# Side-chain requirements for a minibinder against a beta-lactamase-related domain

A protein surface made largely of loops poses a mixed chemical problem. A binder has to cover nonpolar side chains closely enough to exclude water, while leaving the charged groups and exposed backbone among them either solvated or paired. The site considered here, on a beta-lactamase-related domain-containing protein from Alphaproteobacteria, consists of several loops beside a short stretch of helix. The binder is a helical miniprotein of 65 residues.

Target sequence: MDAALDAMVSNGSIPYVVAALGNSAGPIWSGAAGERASGMAAGGDTIFRIVSMSKAVGATAALILADRGRLNWETPVEEILPEFARLVVIENGVETQLRRPARTKATLRNLATHTSGLAYEFWDGAVGRYLAESGMPSIVSGQRAGLLYPLAFDPGTAWQYGGGADWLGLAVSAIDGRSIDRFCIEEIFEPLGLTSTSFELNATSAALLGDVLARTENGELGSSVLNLDPPASPEFYGMGHALNSTAPDYLRFLRMWLGMGSLDGVRILSEATARDALRNQIGTLRIEPRSTVFAPATSDLDPMPGVELSHSLVAARTERQVPGRRAVGSAFWGGVLNTHFWLDPTADLAGVFMTQVVPFLDGYVMRDLEEFERLSYSLMI

Starting binder sequence: MTELEKYFLRVYLDMKRNFAKAHFDIGDEDLTEEQQKGFFRTLYYFVEDYFGKEMAEKMEAFINQ

The two are predicted to dock like this:
């Protein structure tokens, strides 16, 4: 394990990495390689911008309310957040982009499962055109106006990765009354002992933040021009992207899921709620590959080529055993800066693999992640 | 060209091809003048929102030479 991480860095595949494995009973292994910044070794205290790995935390927040009988997954979003009713479905015309009302109402389940009609401009050029022509701020701006993306399809009729988690986080806040950051701190971070997971960094934690590098055309690593700096005064925290964390903290969160709502004797979800949440929640719909529209930020959206994927309430879900890797029913996802996780309830194994490289799903990072995963399962022999 | 200008050229060419395919199911060489204007506006939006305003202005100046 350690030698493999060292090789990934020395071969120039990734600039640095922190990785960890655990099961429901505890950590199994952890390691790091390379420098998170000049002269500063990567390690368990390295803080990562985990971006879309925030989505599983936001889903957990909603599940806590569902478990308490305060959130119903079939409730229309617009009953909680009326501004959702104003979102139009976009259709491409010959010379202009046409807009119409949605034919169906999006539910809170649709937000969690990426079936609401919301889609990101990175993999949907029609959405990108709409945003450019309207001049609205991006989803990562911290402005509520940045939530008002168009729908690429009628709710419930397709799967596309989009901003549903940001809306779901706001729905949690509207139902509960606490801001989403206070809710997550009190109901998730404190109970699970996630002491290095936060929406904001102070001077001490900011000094531990890993540098972001970019893949160049020659396969080398270079300076990134991508700006994902958080807004100085956000109107709200987006559960689609807003968290910072460490590999050990995120592993504790995953171990709670392996324990079906419990970690080290602390329960935040009932076992029944946790088990149901990890099932396929999108029926016959499936995650399909989509071409990138903006290569500097992301590769094509195809995180496990050739593997049939559905989606749970928490994350993407494998529908087949992957030979030498995760079993059917495993959950996984990642952030745009190439932080990655999987959890495999069948094997009682969770893994975290974190670096800070663009584009998302960079081919070198994904080969290193696959090698790390295969080695992880070989240790389980 | 500078390393930044080479980077902008790659972004421009890749995004133009993806725009033409995604919106019209054509090659980028077949975009009309109005479609190319729409493309450039979309490119500027991405660069401004994700690389910053200064970078978007530099890219625009470079591409319009």
């Amino acid at each position: 394990m350690d030698a493999a991480l060292d090789a990934m860095v020395s071969n120039g595949s990734i600039p640095y990495v922190v990785a960890a494995l655990g099961n429901s009973a505890g950590p199994i292994w952890s390691g790091a390689a390379g420098e998170r910044a000049s002269g500063m070794a990567a390690g368990g205290d390295t803080i990562f911008r985990i971006v879309s790995m925030s989505k599983a935390v936001g889903a957990t927040a909603a599940l806590i309310l569902a478990d308490r009988g305060r959130l119903n997954w079939e409730t229309p979003v617009e009953e909680i957040l009326p501004e959702f009713a104003r979102l139009v479905v976009i259709e491409n015309g010959v010379e202009t982009q046409l807009r119409r009302p949605a034919r169906t109402k999006a539910t809170l389940r649709n937000l969690a499962t990426h079936t609401s009609g919301l889609a990101y401009e990175f993999w949907d050029g029609a959405v990108g055109r709409y945003l450019a022509e309207s001049g609205m701020p991006s989803i990562v701006s911290g402005q509520r106006a940045g939530l008002l993306y168009p729908l690429a399809f009628d709710p419930g009729t397709a799967w596309q990765y989009g901003g549903g988690a940001d809306w779901l986080g706001l729905a949690v806040s509207a139902i509960d009354g606490r801001s989403i950051d206070r809710f997550c701190i009190e109901e998730i971070f404190e109970p699970l002992g996630l002491t290095s997971t936060s929406f904001e960094l102070n001077a001490t934690s900011a000094a531990l933040l890993g540098d972001v590098l970019a893949r160049t055309e020659n396969g080398e690593l270079g300076s990134s021009v991508l700006n994902l700096d958080p807004p100085a005064s956000p109107e709200f925290y987006g559960m689609g992207h807003a968290l910072n964390s460490t590999a050990p903290d995120y592993l504790r969160f995953l171990r709670m899921w392996l324990g079906m709502g419990s970690l080290d004797g602390v329960r935040i979800l009932s076992e029944a709620t946790a088990r149901d949440a990890l099932r396929n929640q999108i029926g016959t719909l499936r995650i399909e590959p989509r071409s990138t529209v903006f290569a500097p930020a992301t590769s094509d959206l195809d995180p496990m080529p050739g593997v049939e994927l559905s989606h749970s309430l928490v994350a993407a879900r494998t529908e087949r055993q992957v030979p030498g890797r995760r079993a059917v029913g495993s959950a996984f996802w990642g952030g745009v800066l190439n932080t990655h996780f999987w959890l495999d309830p069948t094997a009682d194994l969770a893994g975290v693999f974190m670096t800070q490289v663009v584009p998302f799903l960079d081919g070198y990072v994904m080969r290193d992640l696959e090698e790390f995963e295969r080695l992880s399962y070989s240790l389980m022999i | 060209m500078t390393e930044l200008e080479k980077y902008f050229l790659r972004v421009y060419l890749d995004m133009k091809r993806n725009f033409a395919k995604a919106h019209f199911d054509i090659g980028d060489e077949d975009l009309t003048e109005e479609q190319q204007k729409g493309f450039f506006r979309t490119l500027y939006y991405f660069v401004e929102d994700y690389f910053g305003k200064e970078m978007a202005e530099k890219m625009e100046a470079f591409i319009n030479q």

All structures and mutational effects described here come from computation, and none has been measured in the laboratory. Each step makes one mutation in the reference, meaning the best design up to that point, and is judged against it.

## The first helix and the target loops

Mutating binder Asn18 to Arg gives a better predicted binder. The starting design cannot be placed reliably on the target, whereas the variant adopts a defined position. Arg18, on the first helix, lies against target Thr292 and Val293 and forms a hydrogen bond to the Thr292 backbone. Arginine is longer than asparagine, and its reach plausibly lets it combine nonpolar contact along its stem with a polar bond at its tip. This variant becomes the reference.

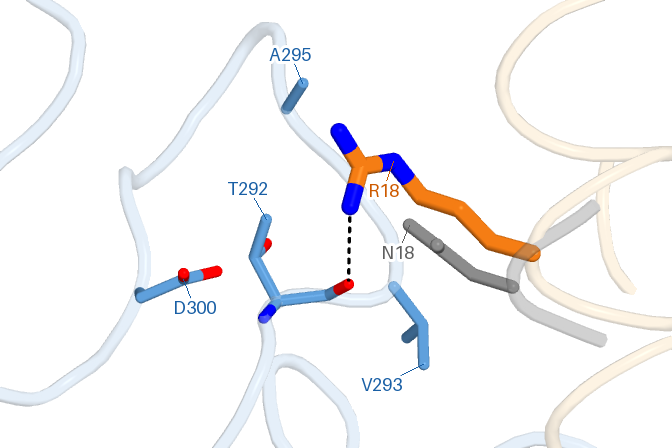
Binder Asn18 to Arg near target Thr292, Val293, Ala295 and Asp300, with the old side chain in gray, the new one in orange and target residues in blue. Only one of the repeated predictions is pictured each time, with dashes for its possible hydrogen bonds; the text goes by what most predictions agree on, which may be fewer bonds.

Tyr7 to Trp, nearer the start of the same helix, comes out behind in the prediction. The tyrosine rests against target Val225, while the tryptophan meets Pro296 instead. The larger ring thus exchanges one partner for another, perhaps because it cannot sit where the smaller ring does. Tyr7 is retained.

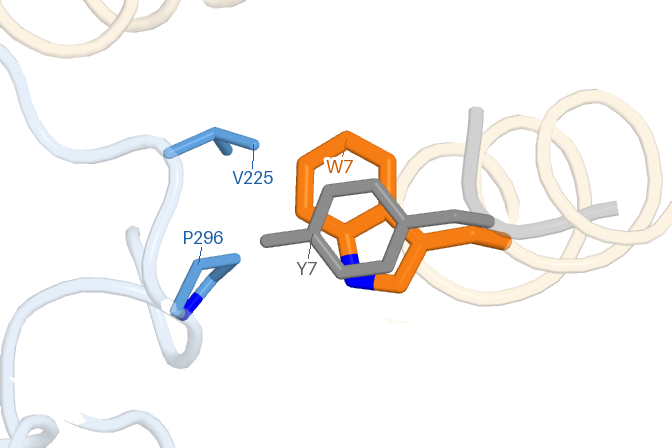
Binder Tyr7 to Trp, with target Val225 and Pro296.

## The phenylalanines of the second helix

Phe51 to Pro is computed to be strongly unfavorable. In the reference, binder Phe51 contacts target Val225, Leu226, Phe294 and Pro296, bridging nonpolar residues from separate loops. With proline, the prediction no longer settles on a binding mode. Proline offers much less surface and lacks the amide hydrogen that a helix uses, so both lost packing and a distorted second helix may contribute.

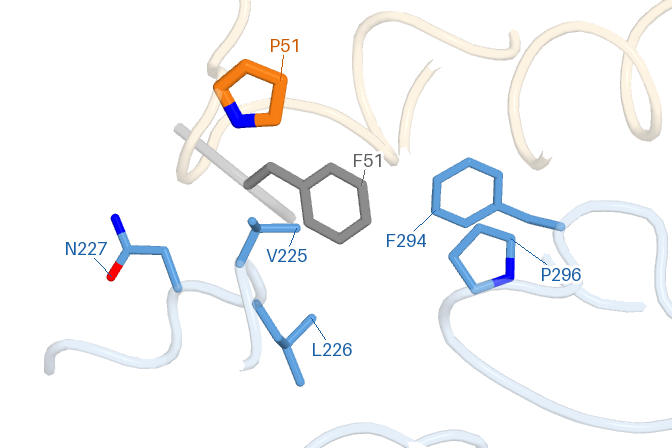
Binder Phe51 to Pro, with the variant superimposed on the pose of the reference beside target Val225, Leu226, Phe294 and Pro296.

Phe51 to Arg makes a much poorer predicted binder as well. The contacts of the phenyl ring again give way to an uncertain placement. Because arginine is well suited to helices, backbone distortion is unlikely to explain both results. The simpler inference is that this patch needs a nonpolar partner and has little to offer a buried charge. Phe51 stays.

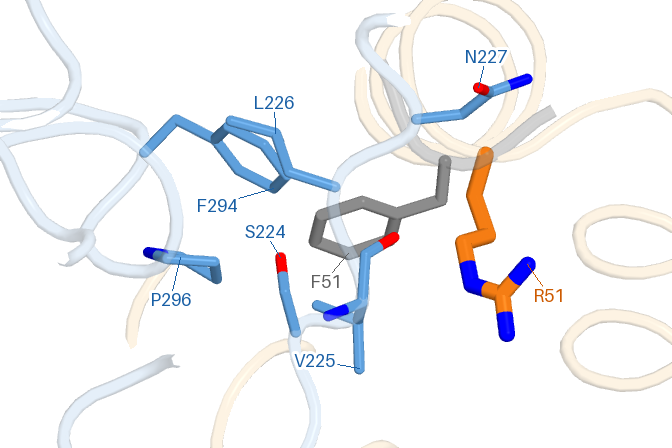
Binder Phe51 to Arg, with target residues including Val225, Leu226, Phe294 and Pro296.

In the next step, Phe46 to Asn is expected to reduce affinity. Binder Phe46 sits among target Glu121, Phe122, Val293 and Phe294, where it has aromatic neighbors, and the asparagine variant has no dependable orientation on the target. A small polar amide probably leaves this space underfilled and is costly to remove from water.

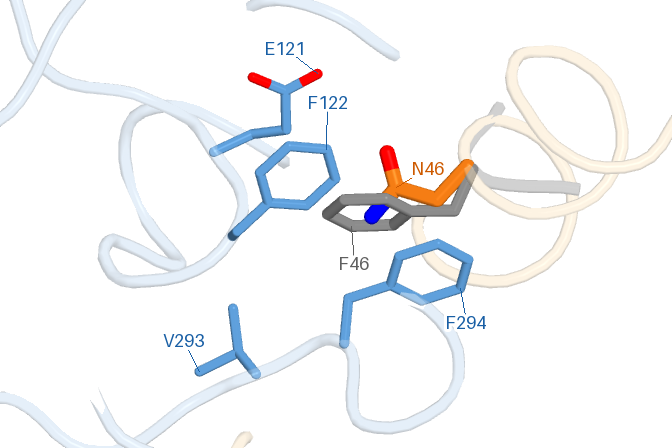
Binder Phe46 to Asn, with target Glu121, Phe122, Val293 and Phe294.

Phe46 to Ile also falls behind the reference in the prediction. Although isoleucine is hydrophobic, the bound arrangement again becomes uncertain. Nonpolar character alone therefore seems insufficient: a short, branched side chain may lack the reach and flat face with which phenylalanine meets target Phe122 and Phe294. The reference still carries only the mutation at position 18.

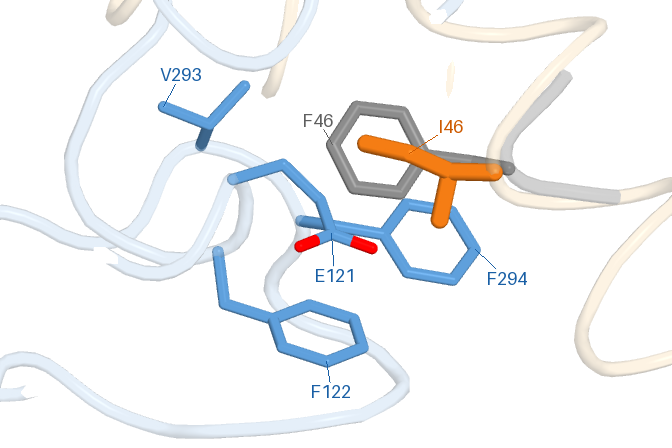
Binder Phe46 to Ile, shown against target Glu121, Phe122, Val293 and Phe294.

## The target helix and the adjoining nonpolar patch

Gly38 to Asp, on the binder's second helix, is expected to enhance affinity greatly. Glycine makes no consistent contact with the target, whereas aspartate forms a salt bridge with Arg129 on the target helix. Other contacts shift too. Binder Phe19 now meets Arg129, binder Phe46 reaches target Gly128, and binder Tyr45 trades its hydrogen bond with target Glu121 for one with the backbone of Met136. The charge pair may seat the binder more firmly against the target helix, and replacing a flexible glycine may also steady the binder's own helix. Asp38 joins Arg18 in the new reference.

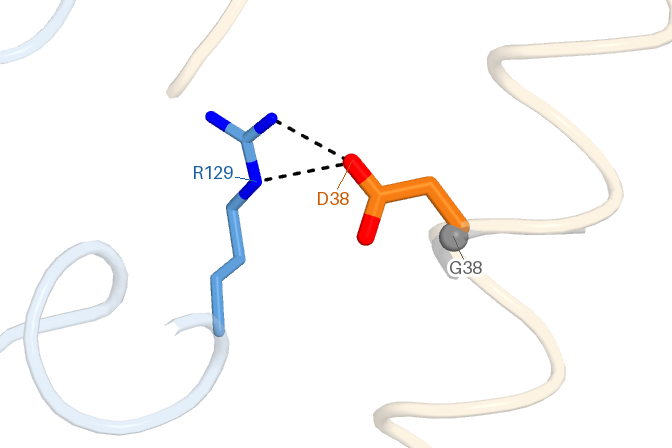
Binder Gly38 to Asp, with target Arg129.

Val11 to Leu, on the first helix, leaves predicted binding essentially unchanged. Valine touches target Pro296, and leucine keeps that contact while extending to Phe294. At the same time, binder Val47 loses its contact with Phe294. One binder residue appears to take over surface that another already covered, with little net benefit, and the reference keeps Val11.

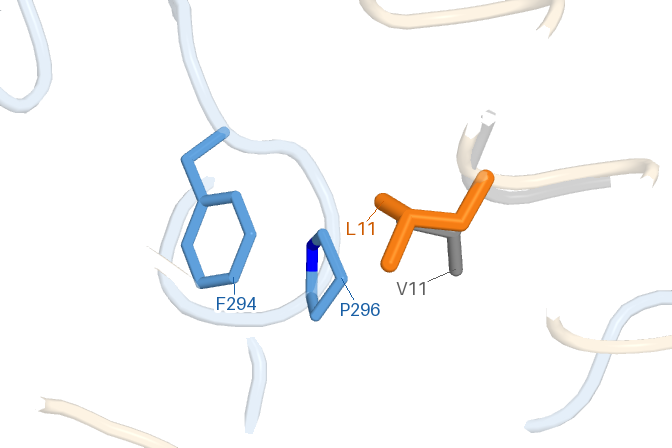
Binder Val11 to Leu, with target Phe294 and Pro296.

Phe46 to Glu comes out far behind in the prediction. The phenylalanine now contacts target Gly128 as well as Glu121, Phe122, Val293 and Phe294, and with glutamate no reliable complex is obtained. A carboxylate here would lie in mostly nonpolar surroundings and near the like charge of Glu121, which probably adds to the cost of losing the ring. Even with Asp38 present, the design depends on Phe46.

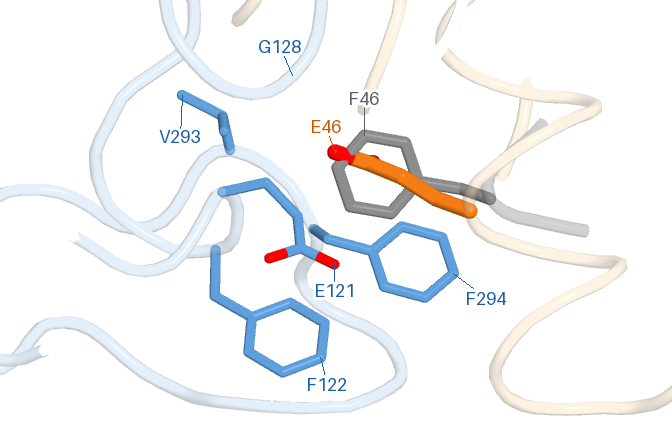
Binder Phe46 to Glu, with target Glu121, Phe122, Gly128, Val293 and Phe294.

Thr42 to Trp, a helical turn from Asp38, is computed to be highly unfavorable. The threonine only grazes target Gly128, Arg129 and Ala132. Tryptophan makes fuller contact with Gly128, Arg129 and Val293, and binder Tyr50 gains a contact with target Phe294. However, the shifts that accompanied Asp38 are reversed: Phe19 leaves Arg129, Phe46 leaves Gly128, and Tyr45 returns from the Met136 backbone to Glu121. The bulky indole seems to act as a wedge, making its own contacts at the expense of its neighbors. Thr42 is kept.

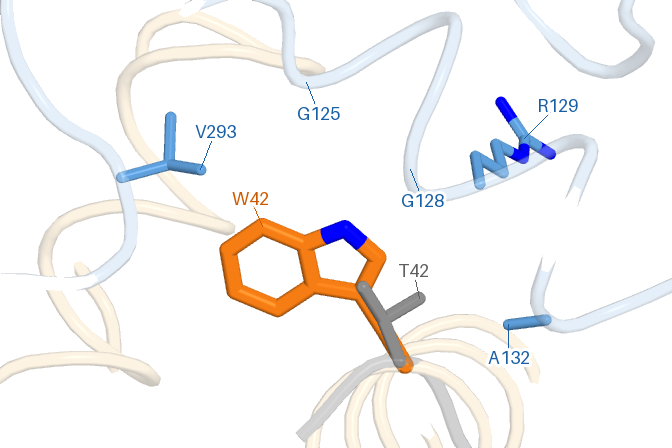
Binder Thr42 to Trp, with target Gly125, Gly128, Arg129, Ala132 and Val293.

## Aromatic residues toward the rim

Phe24 to Tyr is neutral in the prediction. Either ring at this first-helix position lies against target Val94, and the added hydroxyl finds no hydrogen-bonding partner on the target. It presumably remains in water, where it neither costs nor contributes much. The mutation is not carried forward.

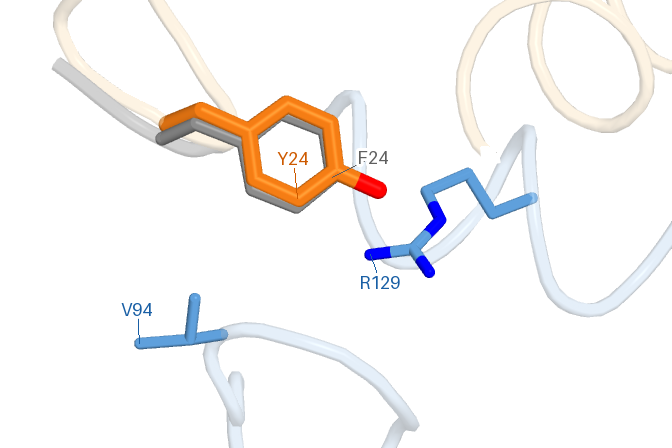
Binder Phe24 to Tyr, with target Val94 and Arg129.

On the second helix, Tyr45 to Trp comes out ahead in the prediction. Tryptophan preserves the tyrosine's contacts with target Leu131 and Ala132, along with the hydrogen bond to the Met136 backbone, and also covers Glu121 and Ser138. A turn away, binder Asp49 gains hydrogen bonds to the side chain and backbone of Ser138. In exchange, binder Arg18 loses contact with target Val293, and binder His23 loses a hydrogen bond to the backbone of target Gly125. The indole probably suits this position because it broadens the covered surface while still offering a hydrogen-bond donor. Trp45 enters the reference.

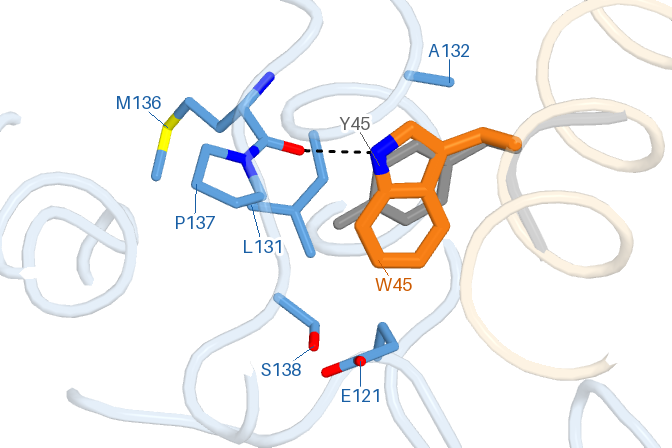
Binder Tyr45 to Trp, with target Glu121, Leu131, Ala132, Met136, Pro137 and Ser138.

## Polar residues along the first helix

Asp14 to Gln yields a much poorer predicted binder. Both side chains make only glancing contact with target Ala295, so the interface contacts do not explain the result. Asp14 might stabilize its own helix by pairing with binder Arg10 or Arg18, each a turn away, but this is conjecture. The aspartate remains.

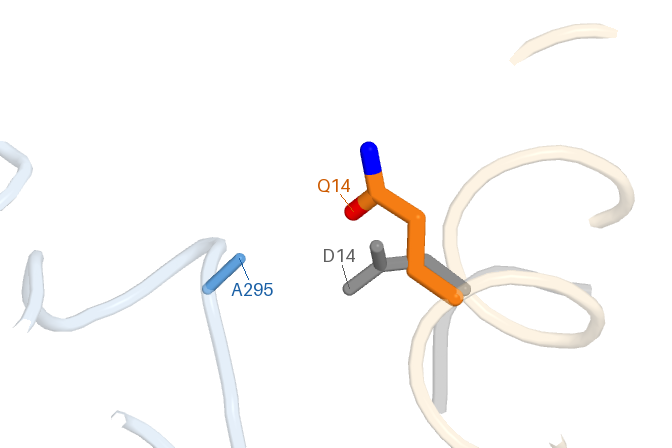
Binder Asp14 to Gln, with target Ala295.

Arg10 to Lys is expected to leave affinity about the same. Arginine lies against target Glu217 and forms a salt bridge with it, while lysine merely brushes that residue. The bridge apparently contributes little, as is common for ion pairs exposed to water, or the retained positive charge may supply enough attraction without it. The reference keeps Arg10.

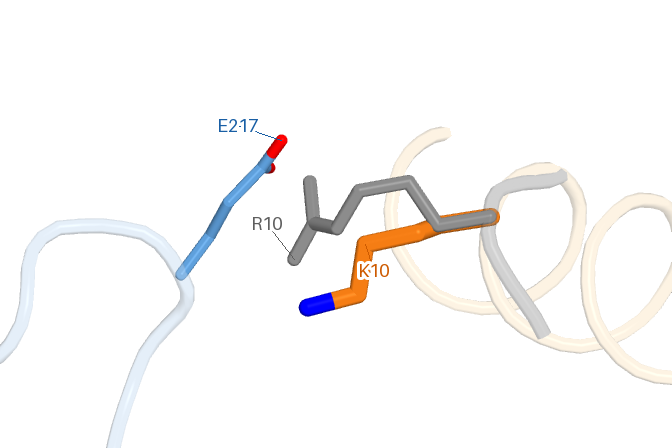
Binder Arg10 to Lys, with target Glu217.

His23 to Lys is computed to be markedly unfavorable. Histidine contacts target Gly125 and Arg129 and forms a hydrogen bond with the arginine. Lysine finds a hydrogen bond to target Asn92 and still touches Arg129, but it brings a positive charge close to that residue, and binder Phe46 loses its contact with target Gly128. A neutral histidine can accept a hydrogen bond from arginine, so replacing that interaction with repulsion is a likely cause. His23 is retained.

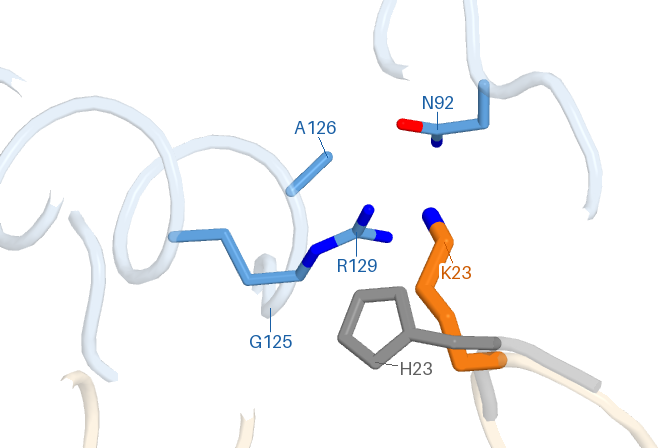
Binder His23 to Lys, with target Asn92, Gly125, Ala126 and Arg129.

## The interface as a whole

The highest-ranked design in the series combines Asn18 to Arg, Gly38 to Asp and Tyr45 to Trp. It is a far better predicted binder than the starting design, and its interface is modelled with confidence.

Final binder sequence: MTELEKYFLRVYLDMKRRFAKAHFDIGDEDLTEEQQKDFFRTLYWFVEDYFGKEMAEKMEAFINQ

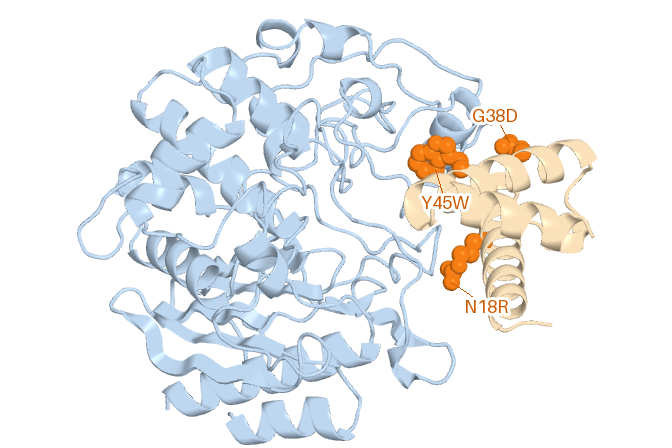
The final complex, with the target in pale blue, the binder in pale orange and the side chains that differ from the start as orange spheres.

Against this target, the predictions favor an aromatic face on the binder's second helix. Phenylalanines at positions 46 and 51 cover the nonpolar loop surface around target Phe294, and tryptophan at position 45 combines broad packing with a bond to the Met136 backbone. Beside them, binder Asp49 forms hydrogen bonds with target Ser138, and binder Tyr50 with target Glu121 and the Asn227 backbone, although neither position is varied here. On the first helix, tyrosine is preferred to tryptophan at position 7, next to target Val225, and arginine to asparagine at position 18, next to target Thr292.

The predictions also favor complementary partners for target Arg129: a carboxylate at binder position 38 and a hydrogen-bonding histidine at position 23, with Phe19 alongside. Conservative mutations at positions 10, 11 and 24 make little computed difference. The changes to avoid, as far as the predictions go, are removing the ring at position 46 or 51, adding a bulky side chain at position 42, replacing Asp14 with glutamine, and placing a positive charge beside target Arg129.